# An antibody Fv against ribosomal protein bS6

The starting design is an antibody Fv that sits across the β-sheet of its target, small ribosomal subunit protein bS6 from Candidatus Paceibacterota, and reaches a neighboring helix. None of these binders has been made or tested, and every structure and binding effect is a prediction.

Target sequence: MKLKTTAKIKLYELTYLVSGSFTDSELTKVQEAVQALVKKHKGVIKSEDAWGKKSLAYGIRQAGKTHTEAHFIHLIVELDSAKAPAFERDVYLNNDVIRHLLVEAEAIEKIEAEEKLKEKLGKAEK

Starting design: VH: EVQLVESGAEVVKPGASVKMSCKASGYISEPGSMHWIKQTPGQGLEWIGAIFISLGVVSYTQKFKVKATLTSDKSSSTAYMQLSSLTSEDSAVYFCARMRGFFDFFEGYWGQGTSVTVSS VL: DIVMTQSPASLTVSLGQRATISCRASKSISKNPYKALHWYQQRPGQPPKLLIYLVSNLESGVPARFNGSGSGTDFTLNIHPVEEEDAATYYCQHTEGMLSTFGSGTKLEIK

Predicted starting complex, target first:
Amino acid sequence: MKLKTTAKIKLYELTYLVSGSFTDSELTKVQEAVQALVKKHKGVIKSEDAWGKKSLAYGIRQAGKTHTEAHFIHLIVELDSAKAPAFERDVYLNNDVIRHLLVEAEAIEKIEAEEKLKEKLGKAEK
Amino acid sequence: EVQLVESGAEVVKPGASVKMSCKASGYISEPGSMHWIKQTPGQGLEWIGAIFISLGVVSYTQKFKVKATLTSDKSSSTAYMQLSSLTSEDSAVYFCARMRGFFDFFEGYWGQGTSVTVSS
Amino acid sequence: DIVMTQSPASLTVSLGQRATISCRASKSISKNPYKALHWYQQRPGQPPKLLIYLVSNLESGVPARFNGSGSGTDFTLNIHPVEEEDAATYYCQHTEGMLSTFGSGTKLEIK
């Protein structure tokens, strides 16, 4: 018998690419749009980094343009796992996002859970 | 369990190019990045670059931007590194290593190393 | 780019004693809770093997006598008690943004 699954808050890594031709101002607007999508889905941004303009191993053709480099943005987001598919779909539908990948940060979640347990045990021992 | 198998040793002439491979086997459930590391005999580890296969993004140390070209074949779970314009300074063992998740830690899997000898 | 400086370059430790290896970053490693500093062991003729990830977490199968700690710019690998099989070269590594840097390495010998 499968138990009814309840929504859980989890950590995710979101990585996405934006055209290398975007100016810093244009890139900032894309970042703000993605941040708004996190908020729309009741998520919390734990970190956001612009890891710079990176080369692509092969050209990506989008809207009649072939991209050979892209701005590379990385986020850690805390999100209800039930909301993750809809959040990812909204990221996919953003025309300024060439590619994205959303994965669960399981190893980091395990480390954080172990640290919280140690804190509880430390308080109980006092 | 992930296993990384690198292509065999190469003996090549100065000025040539060499292309080596790193094939992942076993269960791979999430995307990752493949990193390449140079080790000259008796020396330390020198990071060359990485490719994140599902995104097609590559990153190189400045020293290797011209020397190395990273590519991949997603369908075979194989990463490739080509070294061009070889000199004796390129004689080394080249390791591949896989990083779990996006970018912040390794799963601890390394290939056995590919020996490249550049000989006139 | 962050430069990782290891010390000492080599050390000799008696069986059963403590070995302490330091790794210093040229800039503070991110306040981001996901610190990307790792430790590797390399025995002669073998590829490197991950020992510790994210500063202090032991990789599966690594004995508890290995201990990682540190923050900011200063990180430490401790081995206690040192055993014969620990004779190897040890490397720290920092990764961020698909860029990576290894420390210079520390050779541990057992006397």
């Amino acid at each position: 018998m499968k138990l009814k699954t309840t929504a859980k808050i989890k950590l995710y890594e979101l990585t996405y690419l934006v055209s290398g031709s975007f100016t810093d101002s244009e890139l900032t607007k894309v970042q703000e749009a993605v941040q708004a999508l996190v908020k729309k889905h009741k998520g919390v941004i734990k970190s956001e980094d612009a890891w710079g303009k990176k080369s692509l191993a092969y050209g990506i053709r989008q809207a009649g343009k072939t991209h050979t480099e892209a701005h590379f943005i990385h986020l850690i987001v805390e999100l209800d796992s039930a909301k993750a598919p809809a959040f990812e779909r909204d990221v996919y539908l953003n025309n300024d996002v060439i590619r994205h990948l959303l994965v669960e940060a399981e190893a980091i979640e395990k480390i954080e859970a172990e640290e919280k347990l140690k804190e509880k045990l430390g308080k109980a021992e006092k | 369990e992930v296993q990384l198998v690198e292509s065999g040793a190469e003996v090549v002439k100065p000025g040539a190019s060499v292309k080596m491979s790193c094939k992942a086997s076993g269960y791979i459930s999430e995307p990752g990045s493949m990193h390449w590391i140079k080790q000259t005999p008796g020396q330390g580890l020198e990071w060359i670059g990485a490719i994140f296969i599902s995104l097609g993004v590559v990153s190189y140390t400045q020293k290797f931007k011209v020397k190395a070209t990273l590519t991949s074949d997603k369908s075979s779970s194989t990463a490739y590194m080509q070294l061009s314009s070889l000199t004796s300074e390129d004689s080394a063992v080249y390791f591949c290593a896989r990083m779990r998740g996006f970018f912040d830690f390794f799963e601890g899997y390394w290939g056995q190393g590919t020996s490249v000898t550049v000989s006139s | 780019d962050i430069v990782m400086t290891q010390s000492p370059a080599s050390l000799t430790v008696s069986l059963g004693q403590r070995a302490t290896i330091s790794c210093r970053a040229s800039k503070s490693i991110s306040k981001n809770p996901y610190k990307a500093l790792h430790w590797y062991q390399q025995r002669p003729g073998q590829p490197p093997k991950l020992l510790i990830y994210l500063v202090s977490n032991l990789e599966s199968g690594v004995p508890a006598r290995f201990n990682g700690s540190g923050s900011g710019t200063d990180f430490t690998l401790n081995i206690h008690p040192v055993e014969e099989e620990d004779a190897a070269t040890y490397y720290c590594q920092h990764t961020e943004g698909m860029l990576s840097t290894f420390g210079s390495g520390t050779k541990l010998e057992i006397k």

Numbering runs sequentially along each chain. In CDR-H2, heavy-chain G56 and V58 make backbone hydrogen bonds with target A57 and S55, while heavy-chain S59 hydrogen-bonds to target K54. Heavy-chain L55, V57, F102 and F103 cover a largely hydrophobic patch of the sheet, and the light chain meets the target helix at I108 and I111.

## Candidate 1

Replacing L to F at heavy-chain position 55 and N to G at light-chain position 57 leaves predicted binding essentially unchanged. The phenylalanine keeps the leucine's packing on target T15, F72, R99 and L101 and adds L17 and H100, but the hydrogen bond to R99 goes. The glycine gives up most of the contact with target I111. Gains and losses may cancel, and the starting design stays.

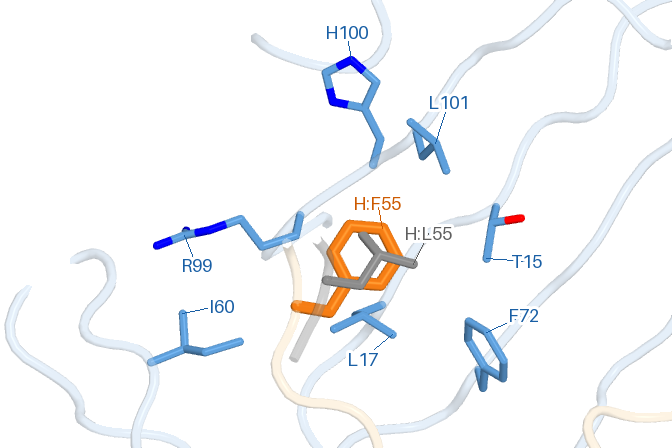
Heavy-chain L to F at position 55 near target T15, L17, F72, R99 and L101, with the old side chain gray, the new one orange and target residues blue. These views use one predicted model apiece and draw its polar contacts as dashes; the text follows the consensus of the predictions, so the two can differ.

## Candidate 2

The pair G to L at heavy-chain position 56 and Y to K at light-chain framework position 53 is disfavored by the calculation. The leucine reaches target Y58 and R99 but loses glycine's backbone hydrogen bond with A57, and neighboring heavy-chain L55 and V57 lose some packing. The lysine still touches target I111. Disturbance of CDR-H2 is the likelier cause, though the replacements are not separated.

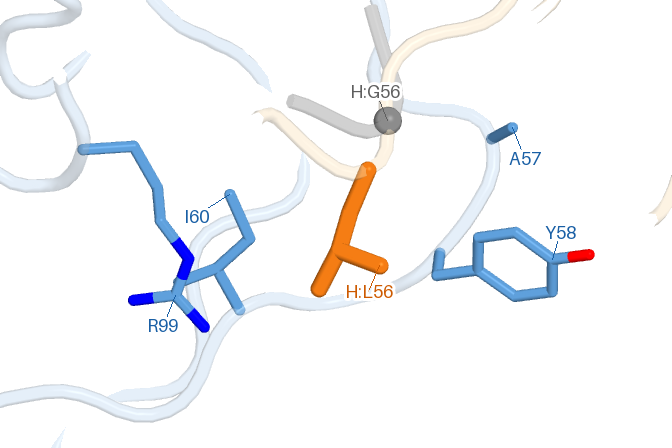
Heavy-chain G to L at position 56, beside target A57, Y58 and R99.

## Candidate 3

V to D at heavy-chain position 58 is predicted to be deleterious. Aspartate still touches target A57, but the backbone pairing and packing with S55 disappear, and heavy-chain L55 and V57 again lose contacts. Valine's branched side chain suits an extended backbone, whereas aspartate is a poor strand former and probably loosens this edge.

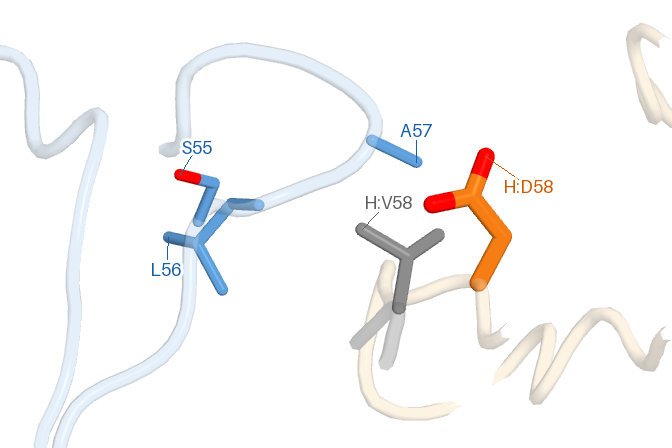
Heavy-chain V to D at position 58, with target S55, L56 and A57.

## Candidate 4

With F to M at heavy-chain position 105 and G to L at light-chain position 97, predicted binding is reduced. The methionine loses a marginal contact with target A107. The leucine packs on target W51, F72 and H74, but glycine's backbone hydrogen bond to K54 is gone, as is the bond from light-chain Y34 to target E112. The added hydrophobic contact apparently fails to cover the pair's costs.

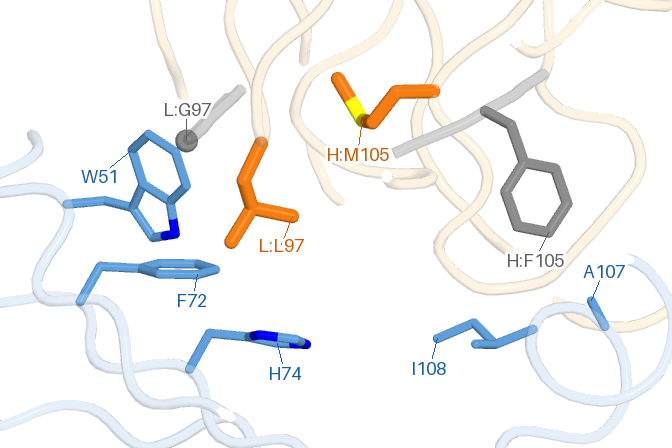
Light-chain G to L at position 97 and heavy-chain F to M at position 105, with target W51, F72, H74 and A107.

## Candidate 5

Two heavy-chain replacements, G to K at position 56 and S to K at position 59, are strongly disfavored by the calculation. No reliable complex emerges, so the new contacts cannot be read. The original small residues hydrogen-bond to target A57 and K54, and long cationic side chains could crowd this edge or be repelled by target R99 and K54.

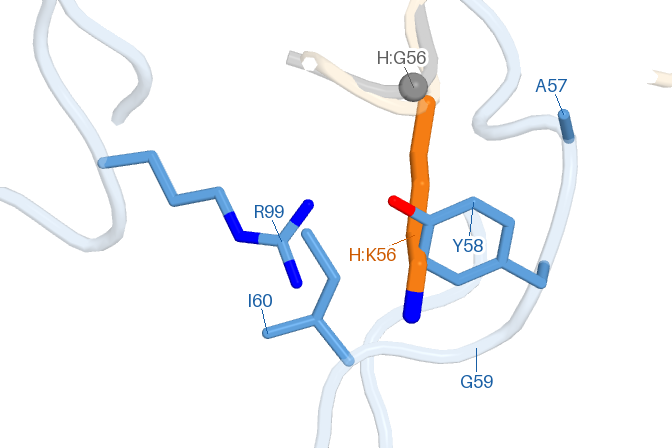
Heavy-chain G to K at position 56, laid onto the earlier pose near target A57, Y58 and R99.

## Candidate 6

F to L at heavy-chain position 103, in CDR-H3, is predicted to be neutral. Leucine leaves target W51, keeps H74, and picks up E13, I76 and I108, including a backbone hydrogen bond to E13. Meanwhile, heavy-chain V58 loses its pairing with target S55. This looks like an even trade, and the starting design remains the best so far.

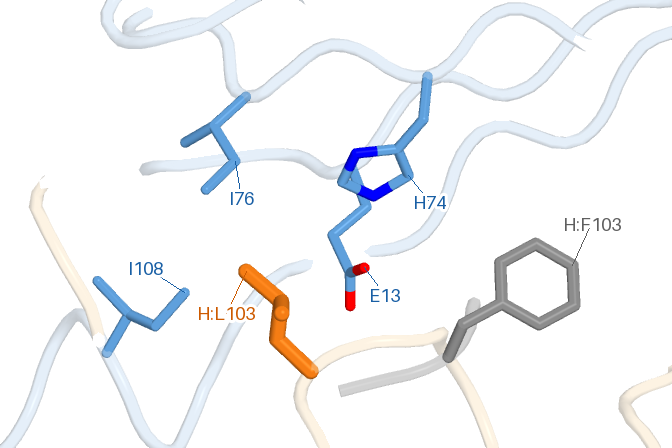
Heavy-chain F to L at position 103, with the old binder laid onto the new pose near target E13, H74, I76 and I108.

## Candidate 7

The heavy-chain replacements P to G at position 31 and V to T at position 58 are favored by the calculation. Glycine surrenders most of proline's packing on target L101. Threonine, branched like valine, preserves the backbone pairing with target S55 and the packing on A57, while its hydroxyl adds a hydrogen bond to the S55 backbone. That bond is an attractive explanation, but glycine may also contribute. Both replacements carry forward into the best design so far.

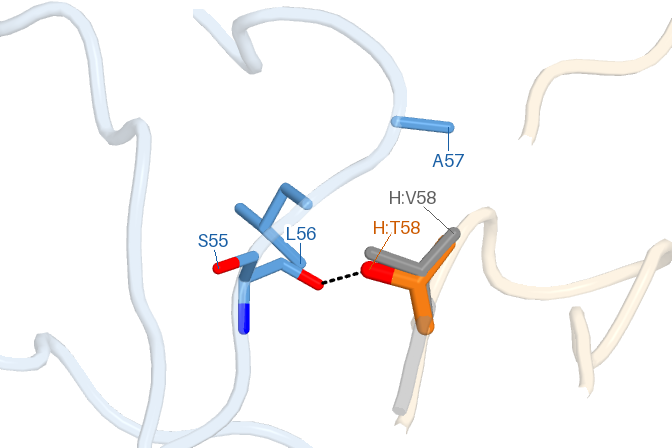
Heavy-chain V to T at position 58, alongside target S55, L56 and A57.

## Candidate 8

Combining G to W at heavy-chain position 31 with Y to F at light-chain position 34 is predicted to be deleterious. Tryptophan settles on target L101 and V103, where glycine hardly reached. The phenylalanine, however, leaves the tyrosine's site on target I76 and I108 and only grazes W51, and heavy-chain F52 loses target F72. Either replacement could be responsible.

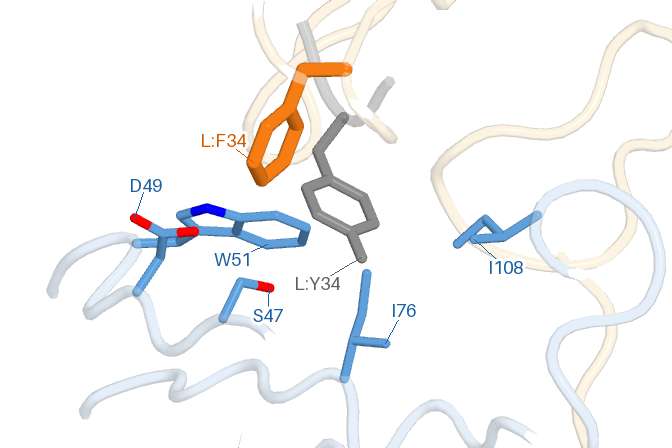
Light-chain Y to F at position 34, with target W51, I76 and I108.

## Candidate 9

For L to S at heavy-chain position 55 together with T to Y at heavy-chain position 58, predicted binding is sharply reduced. The complex cannot be placed with confidence. Serine is presumably too small and polar to replace leucine against target T15, F72 and L101, while tyrosine cannot reproduce threonine's short reach to the S55 backbone.

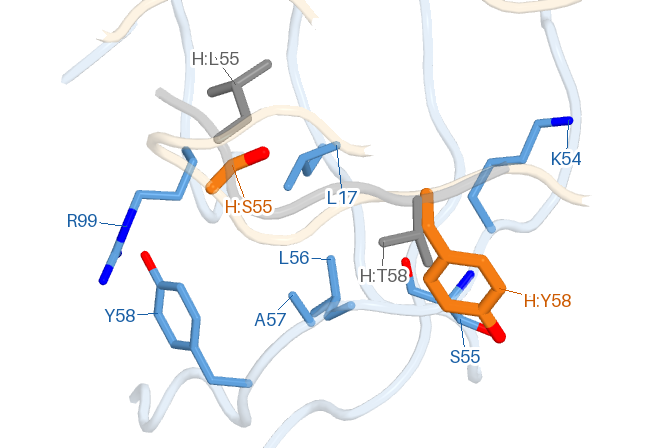
Heavy-chain L to S at position 55 and T to Y at position 58, laid onto the earlier pose near target L17, S55, A57 and R99.

## Candidate 10

The calculation disfavors I to N at heavy-chain position 28, in CDR-H1. Neither residue makes lasting contact with the target. Salt bridges appear elsewhere, but heavy-chain S59 lets go of target K54 and heavy-chain F52 leaves target F72. The effect seems indirect, perhaps through the shape of the loop.

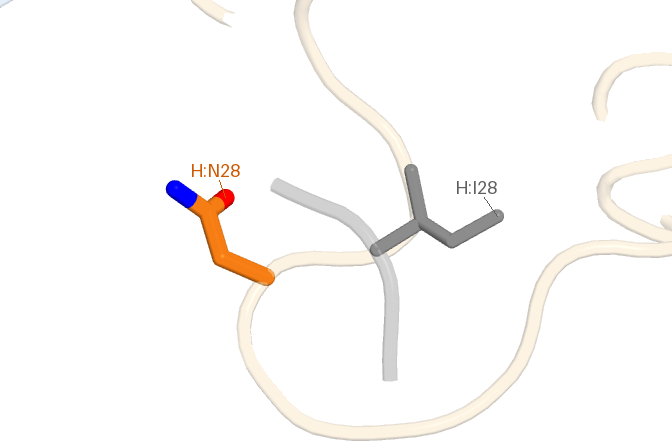
Heavy-chain I to N at position 28, with no target residue close enough to draw.

## Candidate 11

F to L at heavy-chain position 103, now in the background of heavy-chain G31 and T58, leaves predicted binding about unchanged. Leucine exchanges packing on target H74 for packing and a backbone hydrogen bond with E13. As in candidate 6, an aromatic ring seems dispensable here, but phenylalanine is retained.

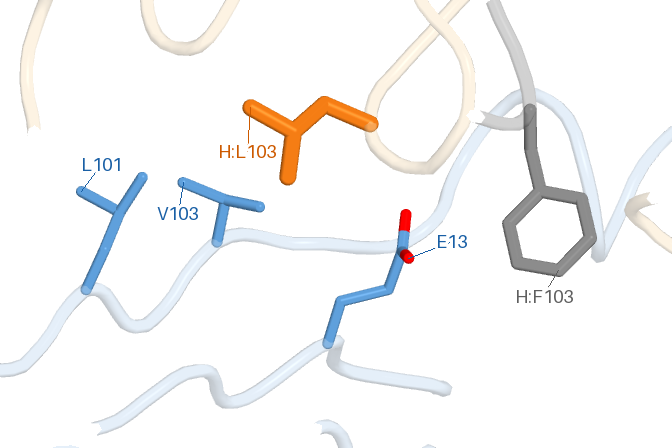
Heavy-chain F to L at position 103, with the old binder laid onto the new pose near target E13, L101 and V103.

## Candidate 12

Together, F to V at heavy-chain position 106 and Y to R at light-chain position 34 are predicted to be neutral. Neither new residue holds a steady contact, so the light touch on target A107 and the tyrosine's packing on I76 and I108 are lost. That packing seems expendable, which cautions against blaming its loss alone for candidate 8. The pair is not kept.

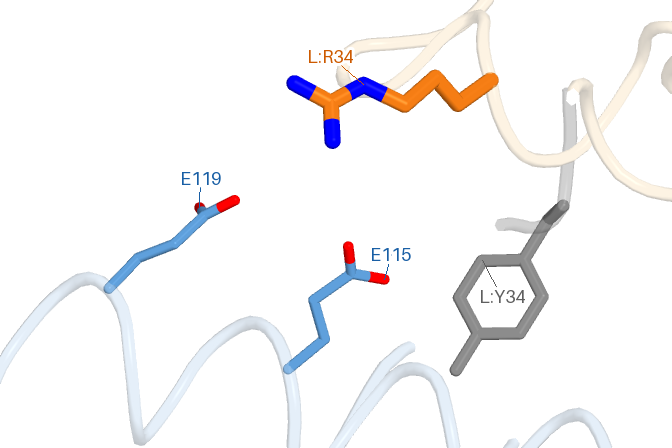
Light-chain Y to R at position 34, with the old binder laid onto the new pose near target E115 and E119.

## Candidate 13

On its own, S to K at heavy-chain position 59 is predicted to be severely deleterious. No dependable pose is found. Serine packs against and hydrogen-bonds to target K54, so lysine probably brings both excess bulk and a like charge. This replacement could by itself account for candidate 5, leaving the effect of lysine at heavy-chain position 56 unresolved.

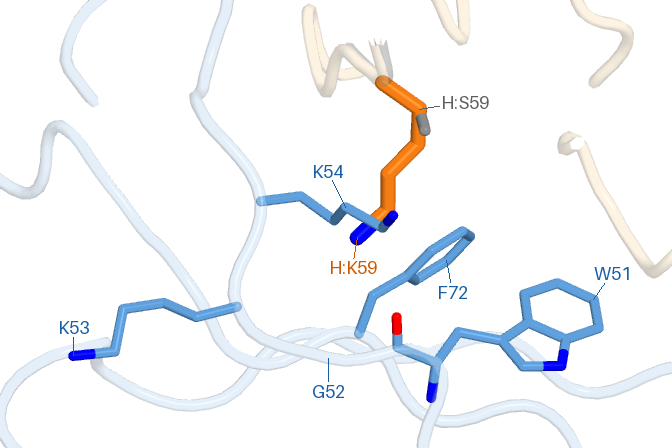
Heavy-chain S to K at position 59, laid onto the earlier pose near target W51, K53, K54 and F72.

## Candidate 14

The calculation is indifferent to E to T at heavy-chain position 107. Neither side chain engages the target, so removing this CDR-H3 charge plausibly matters little. The glutamate stays.

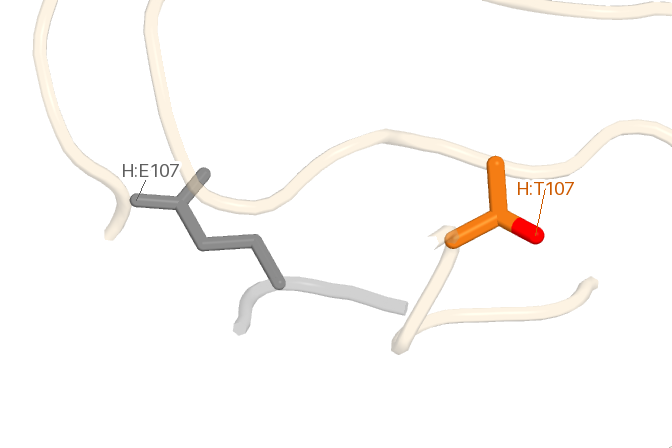
Heavy-chain E to T at position 107, with the old binder laid onto the new pose and no target residue close enough to draw.

## Candidate 15

With I to P at heavy-chain position 51, predicted binding is reduced. Isoleucine only brushes target A57, yet with proline the pose shifts, heavy-chain F52 and L55 lose target F72, and heavy-chain V57 loses target L17. Proline restricts the backbone and lacks an amide hydrogen, so it probably distorts the base of CDR-H2.

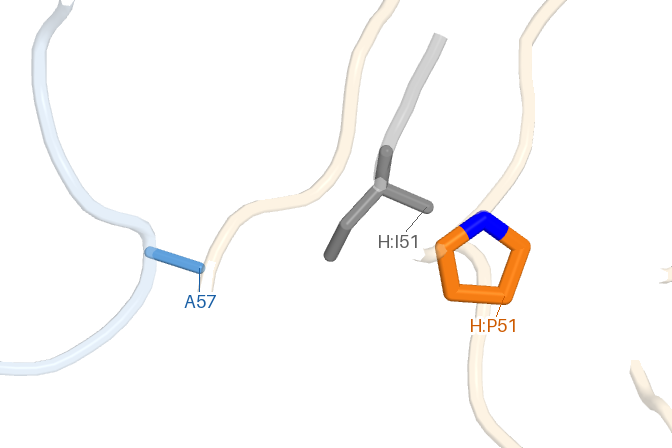
Heavy-chain I to P at position 51, near target A57.

## Candidate 16

L to D at light-chain position 99, in CDR-L3, is predicted to be beneficial. Leucine has no steady target contact, while aspartate just reaches target K54. Charge attraction is plausible, although no salt bridge is seen. Elsewhere, heavy-chain F106 gains packing on target I111, and heavy-chain L55 trades target F72 for L17. The replacement is kept.

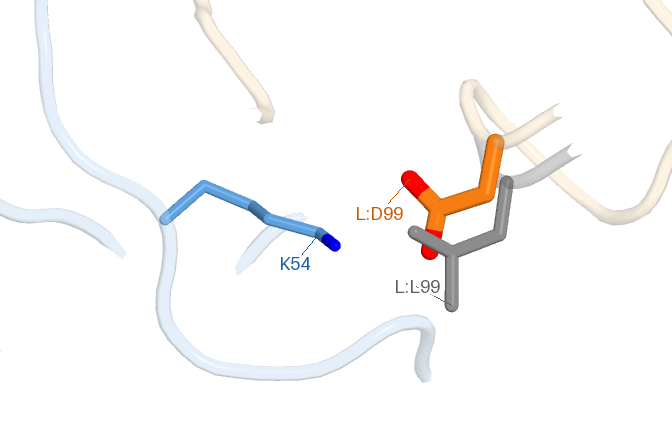
Light-chain L to D at position 99, near target K54.

## The final design

Candidate 16 is the best overall, with a confidently modelled interface and improved predicted binding over the start. It carries P to G at heavy-chain position 31, V to T at heavy-chain position 58 and L to D at light-chain position 99.

Final design: VH: EVQLVESGAEVVKPGASVKMSCKASGYISEGGSMHWIKQTPGQGLEWIGAIFISLGVTSYTQKFKVKATLTSDKSSSTAYMQLSSLTSEDSAVYFCARMRGFFDFFEGYWGQGTSVTVSS VL: DIVMTQSPASLTVSLGQRATISCRASKSISKNPYKALHWYQQRPGQPPKLLIYLVSNLESGVPARFNGSGSGTDFTLNIHPVEEEDAATYYCQHTEGMDSTFGSGTKLEIK

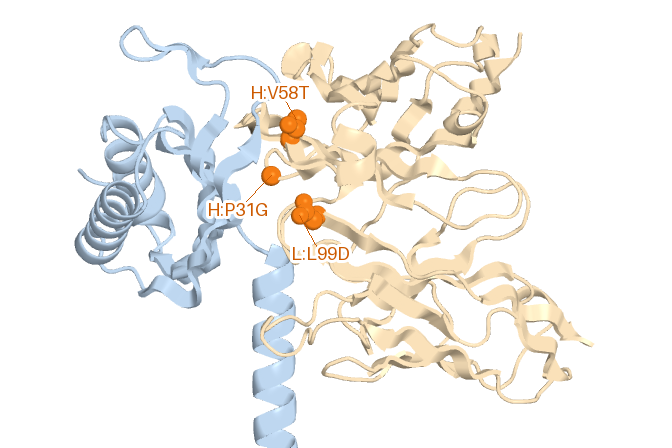
The final complex, with the target pale blue, the binder pale orange and side chains that differ from the start as orange spheres.

## What this target wants

The predictions favor a CDR-H2 that pairs closely with the target backbone at S55 and A57, using glycine at heavy-chain position 56 and a compact, branched residue at 58, where threonine adds a hydrogen bond. Near target K54, they favor a small polar residue at heavy-chain position 59 and an acidic one at light-chain position 99.

The sheet around target T15, L17, W51, F72 and H74 is covered by hydrophobic side chains at heavy-chain positions 52, 55, 57, 102 and 103, with leucine or phenylalanine apparently acceptable at 55 and 103. Heavy-chain F106 and light-chain Y34 and L54 meet the helix, where the requirements look looser.

In the heavy chain, the predictions argue against lysine at position 59 above all, and also against aspartate at 58, proline at 51 and asparagine at 28. Larger residues at heavy-chain position 56 and serine at 55 are suspect, although they appear only in pairs. Throughout, keeping CDR-H2 seated seems to matter more than adding bulk for extra contact.